The target is cysteine-rich protein 1 from Nematoda, possibly a single domain of it: MPNCPKCNKPVYFAERKVSMGKDWHASCLRCFNEPCGKVLTPGGHSEHNGLPYCNLCYRALFGPKGYGHGGTESHTFHGGKTG

The starting binder is a nanobody, numbered sequentially along its chain: QVQLVESGGGSVQAGGSLRLSCAASGNTDSIWVYGWFRQAPGKEREGVAALRTFGGRTYYADSVKGRFTVSLDNAKNTVYLQMNSLKPEDTALYYCAASDEGSFLKRLSESFYDYWGQGTQVTVSA

Modelled complex:
Amino acid sequence: MPNCPKCNKPVYFAERKVSMGKDWHASCLRCFNEPCGKVLTPGGHSEHNGLPYCNLCYRALFGPKGYGHGGTESHTFHGGKTG
Amino acid sequence: QVQLVESGGGSVQAGGSLRLSCAASGNTDSIWVYGWFRQAPGKEREGVAALRTFGGRTYYADSVKGRFTVSLDNAKNTVYLQMNSLKPEDTALYYCAASDEGSFLKRLSESFYDYWGQGTQVTVSA
Repeated sequence: MPNCPKCNKPVYFAERKVSMGKDWHASCLRCFNEPCGKVLTPGGHSEHNGLPYCNLCYRALFGPKGYGHGGTESHTFHGGKTG
Repeated sequence: QVQLVESGGGSVQAGGSLRLSCAASGNTDSIWVYGWFRQAPGKEREGVAALRTFGGRTYYADSVKGRFTVSLDNAKNTVYLQMNSLKPEDTALYYCAASDEGSFLKRLSESFYDYWGQGTQVTVSA
């Protein structure tokens, strides 16, 4: 059985948070964005390259860019709610 | 309830190397940031290096950048500080610290860390 992705240690049932197809300790499921690091709720956060992000940080880092907002990626929907 | 025990301190001549170890025990899966601090006689304790446990992001004080390396052996719950090209100015009592906060913004701030070791002495002679 795979361990918690953050600490690589077993996750016991009482402390288990299931997100992105993995078992996490509650304290380990946090926004990966270094300035943030807030605790996340399964199903209530985004994912980028297999890493968890709060929705605000995900939008700021990887969200679509509109015409006239410093980018040409406005047509790309990043799917932040599904991970 | 995290306990930290440093080891590996000692005396070395300038230009030499030492590796400090910090064994963490207790609820170590909650730790998000490890830090190394040092306090020279008559000076304030200062942050030296920090490591964010998920992703392996590191940060160093300017005075040690390029000479010191912090690393983590997660299987052993042990943090290391490899100190190379040591100078007499590196003489200090070195502390391991840990925080269960996920942000890395205050990585070298003493008040960010909740758990502290007892310290291990490093003495670098000219």

All structures and effects on binding described here are computed predictions, not laboratory measurements.

Problem: What happens when the binder's CDR3 is edited from Leu105 to Phe?

Solution: The variant ranks worse than its parent, the starting design. Leu105 rests against the target's Pro35, while the Phe variant has no reliable modelled pose. A rigid aromatic ring may fit this spot less well than a branched aliphatic chain.

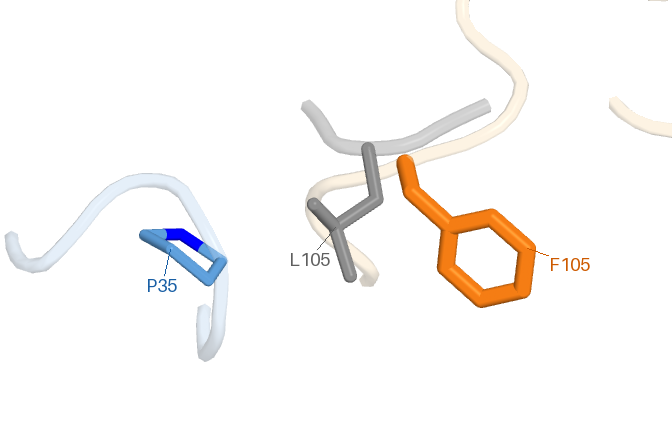
Leu105 to Phe, overlaid on the parent's pose beside target Pro35, with the old side chain gray, the new one orange and target residues blue. In every panel, a dashed line is a polar contact in that particular model; the discussion ignores those that don't recur across predictions.

Problem: How does Gly55 to Asn, in CDR2, fare?

Solution: It is expected to hurt. Gly55 only grazes the target's Phe32, and with Asn the binder's placement becomes uncertain. So faint a contact explains little, though the loop may need glycine's flexibility.

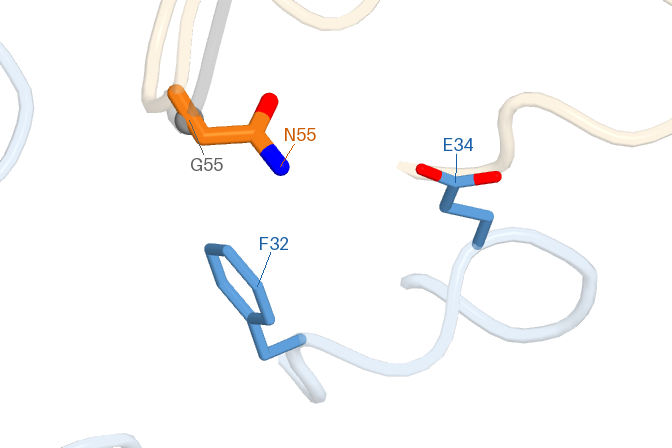
Gly55 to Asn, with target Phe32 and Glu34.

Problem: What does Thr53 to Leu do in the same loop?

Solution: The result is a predicted loss. Thr53 hydrogen bonds to the target's Lys6. Leucine is bulkier and has no hydroxyl, which may be why no dependable pose emerges.

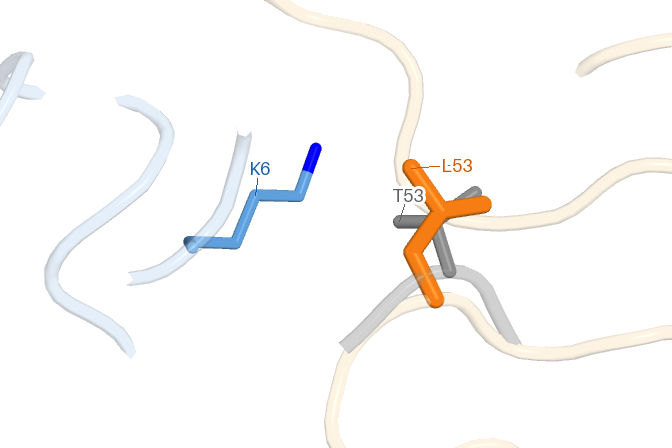
Thr53 to Leu, overlaid on the parent's pose, with target Lys6.

Problem: What if CDR2 takes Arg52 to Gln and Phe54 to Pro together?

Solution: The pair underperforms in silico. In the parent, Arg52 hydrogen bonds to the backbone of target Cys31 and Phe32 and lies against Glu34, while Phe54 nestles among target Pro5, Lys6, Trp24, Phe32 and Leu51. The variant cannot be placed with confidence. Glutamine's shorter reach and the loss of a ring from a largely hydrophobic patch are both plausible causes, and this variant cannot separate them.

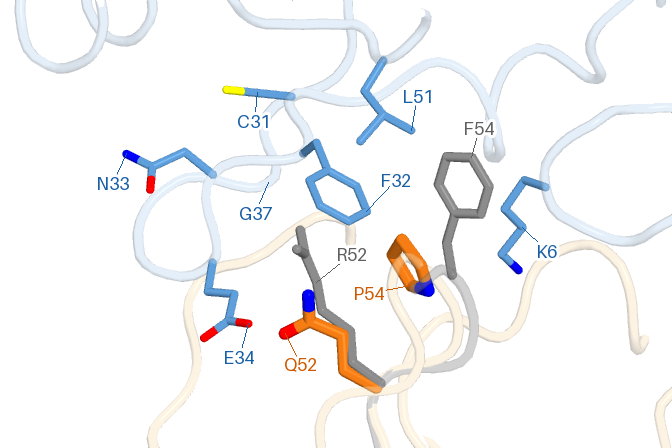
Arg52 to Gln and Phe54 to Pro, overlaid on the parent's pose, with target Lys6, Cys31, Phe32, Glu34 and Leu51.

Problem: What is the effect of Ser103 to Gly in CDR3?

Solution: It is predicted to be damaging. Ser103 hydrogen bonds to the backbone of target Pro35, and the Gly variant's pose is unresolved. Removing the hydroxyl may cost that bond and loosen the loop.

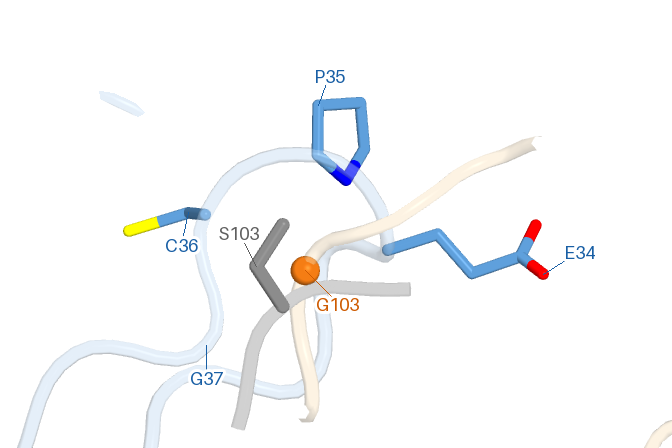
Ser103 to Gly, with target Glu34, Pro35, Cys36 and Gly37.

Problem: How does CDR3 respond to Glu101 to Asp?

Solution: This variant ranks worse, so the starting design remains the parent. Glu101 makes only glancing contact with target Arg30, yet the Asp variant has no trustworthy pose. The charge is unchanged, and the contacts offer no clear explanation.

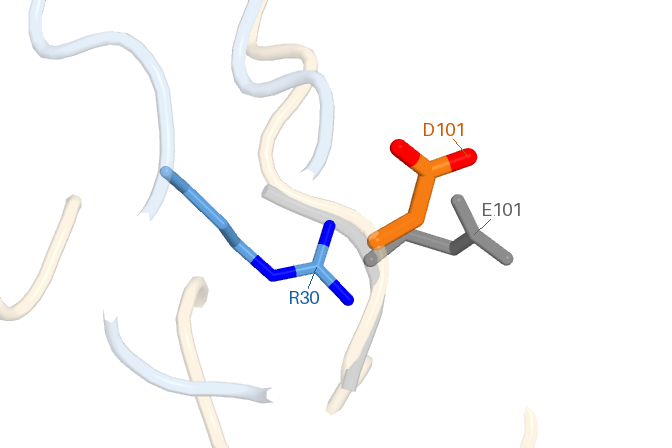
Glu101 to Asp, with target Arg30.

Problem: What about Asp100 to Glu, one position earlier?

Solution: It outperforms the parent in silico and is carried forward. Both residues make a backbone hydrogen bond to target Arg30, so the local contacts do not explain the gain. Elsewhere, the binder's Asp29 no longer sits close to the target's Glu15, which may ease repulsion between two negative charges.

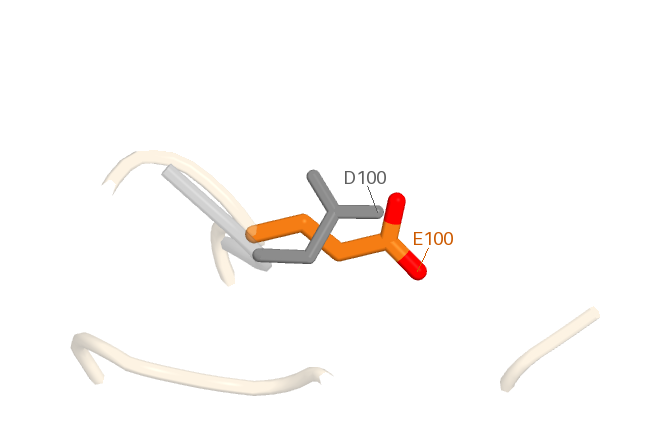
Asp100 to Glu, with no target residue near enough to be drawn.

Problem: What comes of pairing Ser30 to Ala in CDR1 with Arg57 to Ser in CDR2?

Solution: The pair is a predicted gain, and both edits join the parent. Ser30 brushes target Ser27, and Ala30 brushes both Ser27 and Lys6. Arg57 lies against target Glu34 and forms a salt bridge with it, whereas Ser57 makes a hydrogen bond to it. A small polar group may satisfy Glu34 without the cost of immobilizing a long side chain, but neither edit can be credited alone.

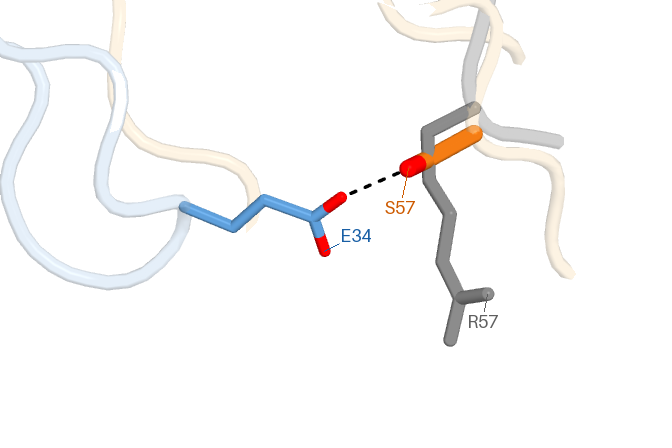
Arg57 to Ser, with target Glu34.

Problem: How does Trp32 to Phe in CDR1 fare alongside Glu100 to Asp in CDR3?

Solution: Together they are expected to hurt. Trp32 presses against target Lys6, Cys28 and Arg30 and hydrogen bonds to the backbone of Ser27. Phe32 contacts the same residues but has no ring NH to donate that bond. Asp100 keeps the backbone bond to target Arg30.

Other contacts shift too. The binder's Asp29 gains a salt bridge to target Lys9 but loses its packing with Cys7 and His25, and the binder's Phe54 trades target Pro5 for Arg30 and Pro52. Either edit could contribute to the loss.

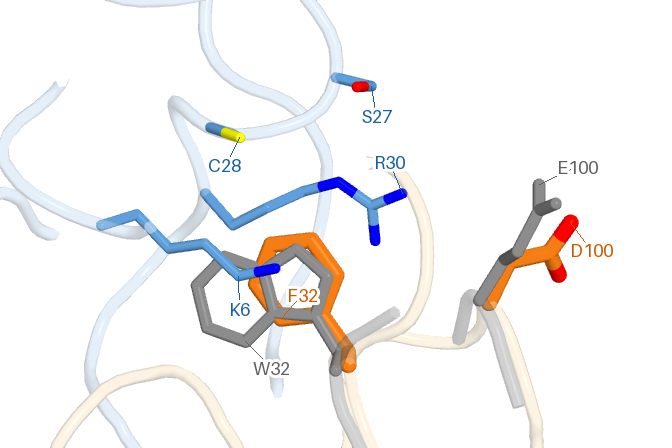
Trp32 to Phe and Glu100 to Asp, with target Lys6, Ser27, Cys28 and Arg30.

Problem: What does Trp32 to Phe do by itself?

Solution: It ranks far worse than the parent, and no reliable pose is found. Both Phe32 variants suggest that tryptophan's larger ring and its bond to target Ser27 matter. Why the loss is milder alongside Asp100 is unclear.

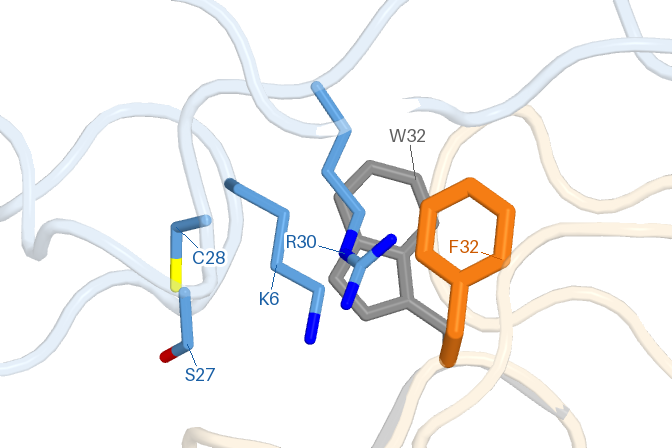
Trp32 to Phe, overlaid on the parent's pose, with target Lys6, Ser27, Cys28 and Arg30.

Problem: What follows from Gly102 to Ser in CDR3?

Solution: A large predicted loss follows. Gly102 skims target Arg30, Glu34, Cys36 and Gly37, and with Ser the binder's position is uncertain. There may be no room for a side chain, or the loop may need a backbone shape that favors glycine.

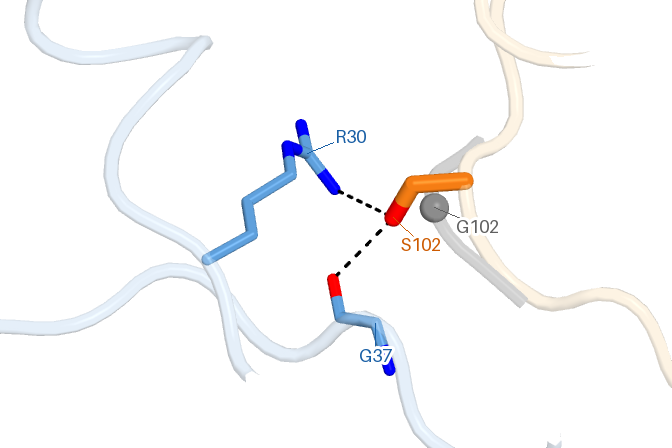
Gly102 to Ser, with target Arg30 and Gly37.

Problem: How does Gly102 to Asn compare with the parent?

Solution: It underperforms badly in silico. Glycine's light contacts again give way to an unresolved pose. Asparagine offers more hydrogen bonding groups than serine, but these apparently cannot offset a problem of space or loop shape.

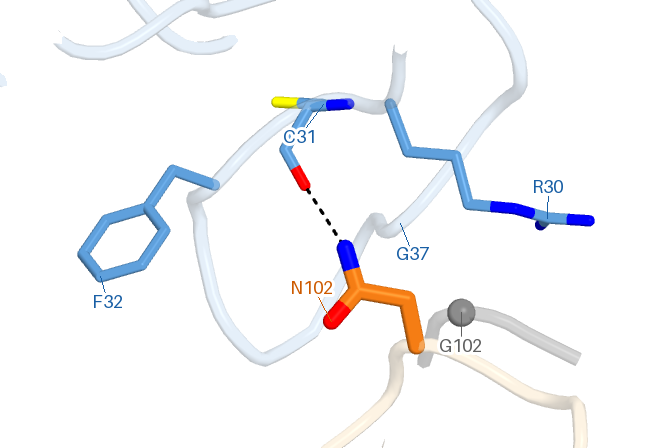
Gly102 to Asn, with target Arg30, Cys31, Phe32 and Gly37.

Problem: What if CDR3 combines Glu100 to Asp with Leu105 to Thr?

Solution: The combination is predicted to be damaging. Asp100 retains the backbone bond to target Arg30, but where Leu105 sits against target Pro35, Thr105 only grazes Pro35 and Glu34. Reduced hydrophobic contact may contribute, as may reversing the earlier gain at position 100.

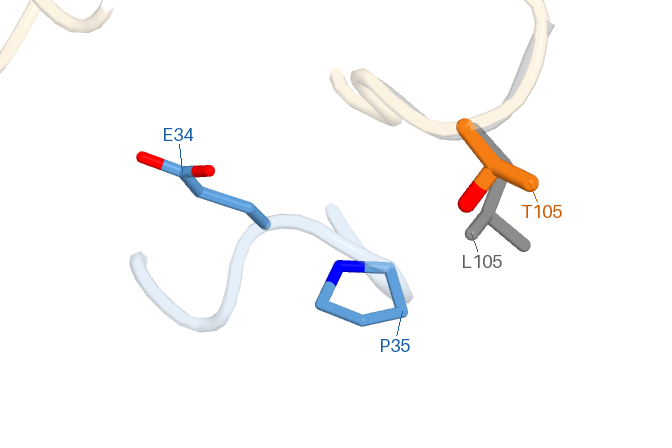
Leu105 to Thr, with target Glu34 and Pro35.

Problem: What is the effect of Asp29 to Ser in CDR1?

Solution: The variant ranks far better and becomes the parent. Like Asp29, Ser29 makes a backbone hydrogen bond to target Lys6 and lies against Cys7 and His25. Meanwhile, the binder's Thr28 loses its hydrogen bond to target Lys9, so the contacts do not account for the gain. One possibility is that a small neutral residue costs less to bury here than a carboxylate, which holds water tightly.

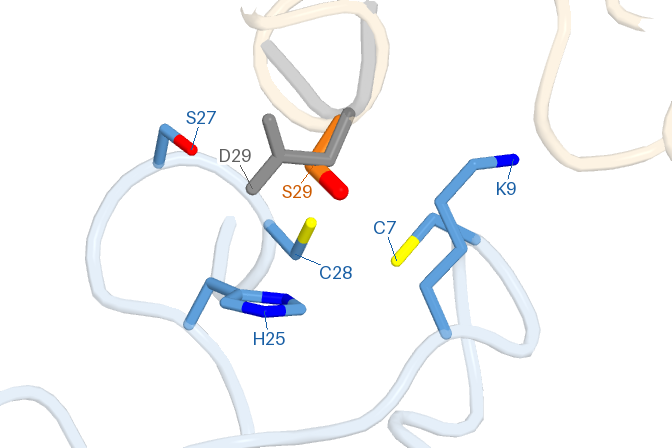
Asp29 to Ser, with target Cys7, Lys9, His25, Ser27 and Cys28.

Problem: How does this parent respond to Gly102 to Phe in CDR3?

Solution: The edit is expected to hurt greatly. Gly102 lightly touches target Arg30, Glu34, Cys36 and Gly37, and the Phe variant has no dependable pose. Small, polar and aromatic replacements all give large losses, which suggests that the difficulty lies in having a side chain at all.

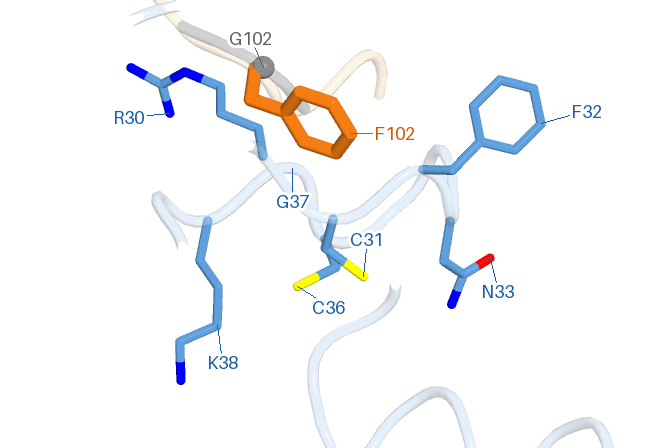
Gly102 to Phe, overlaid on the parent's pose, with target residues including Arg30, Cys31, Phe32, Cys36 and Gly37.

Problem: What does Arg52 to Asn do in CDR2?

Solution: It ranks far worse, and the parent stands. Arg52 bonds to the backbone of target Cys31 and Phe32 and leans on Glu34, while the Asn variant cannot be placed reliably. Asparagine is probably too short to reproduce those contacts, a reading consistent with the earlier variant containing Gln52.

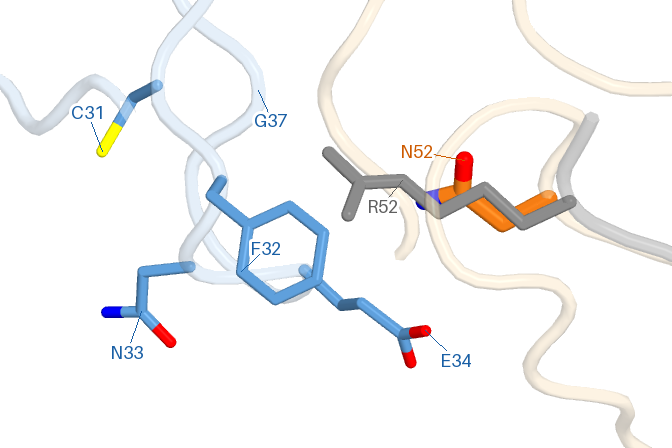
Arg52 to Asn, with target Cys31, Phe32, Asn33, Glu34 and Gly37.

The best design carries Asp29 to Ser, Ser30 to Ala, Arg57 to Ser and Asp100 to Glu. It ranks far better than the start, and its interface is predicted with confidence.

Its sequence is: QVQLVESGGGSVQAGGSLRLSCAASGNTSAIWVYGWFRQAPGKEREGVAALRTFGGSTYYADSVKGRFTVSLDNAKNTVYLQMNSLKPEDTALYYCAASEEGSFLKRLSESFYDYWGQGTQVTVSA

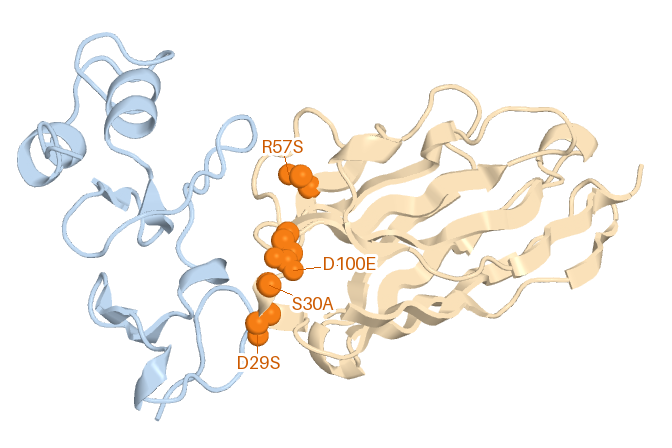
The whole final complex, with the target pale blue, the binder pale orange and side chains that differ from the start as orange spheres.

Against this target, the predictions favor a binder that engages with all three loops. In CDR1, they prefer a small neutral serine to aspartate at position 29, against target Cys7 and His25. They also favor tryptophan at 32, which provides both a broad ring and a hydrogen bond to the target's backbone. The backbones of binder Ser29 and Ile31 hold target Lys6, while framework Asn74 and Asn77 bond to target Cys7 and Lys9, respectively.

In CDR2, the predictions favor the long hydrogen bond donor Arg52, along with Thr53 and Gly55. The aromatic Phe54 covers the patch around target Trp24, Phe32 and Leu51, though no variant tests it alone. Ser57, favored together with Ala30, suggests that target Glu34 does not need a salt bridge.

In CDR3, they favor glutamate over aspartate at 100 and 101, glycine at 102, a hydroxyl at 103 and aliphatic leucine at 105 against target Pro35, with Phe104 pairing backbone to backbone with target Glu34. The edits most worth avoiding are those with the largest predicted losses: adding a side chain at 102, shortening Arg52 to Asn and replacing Trp32 with Phe.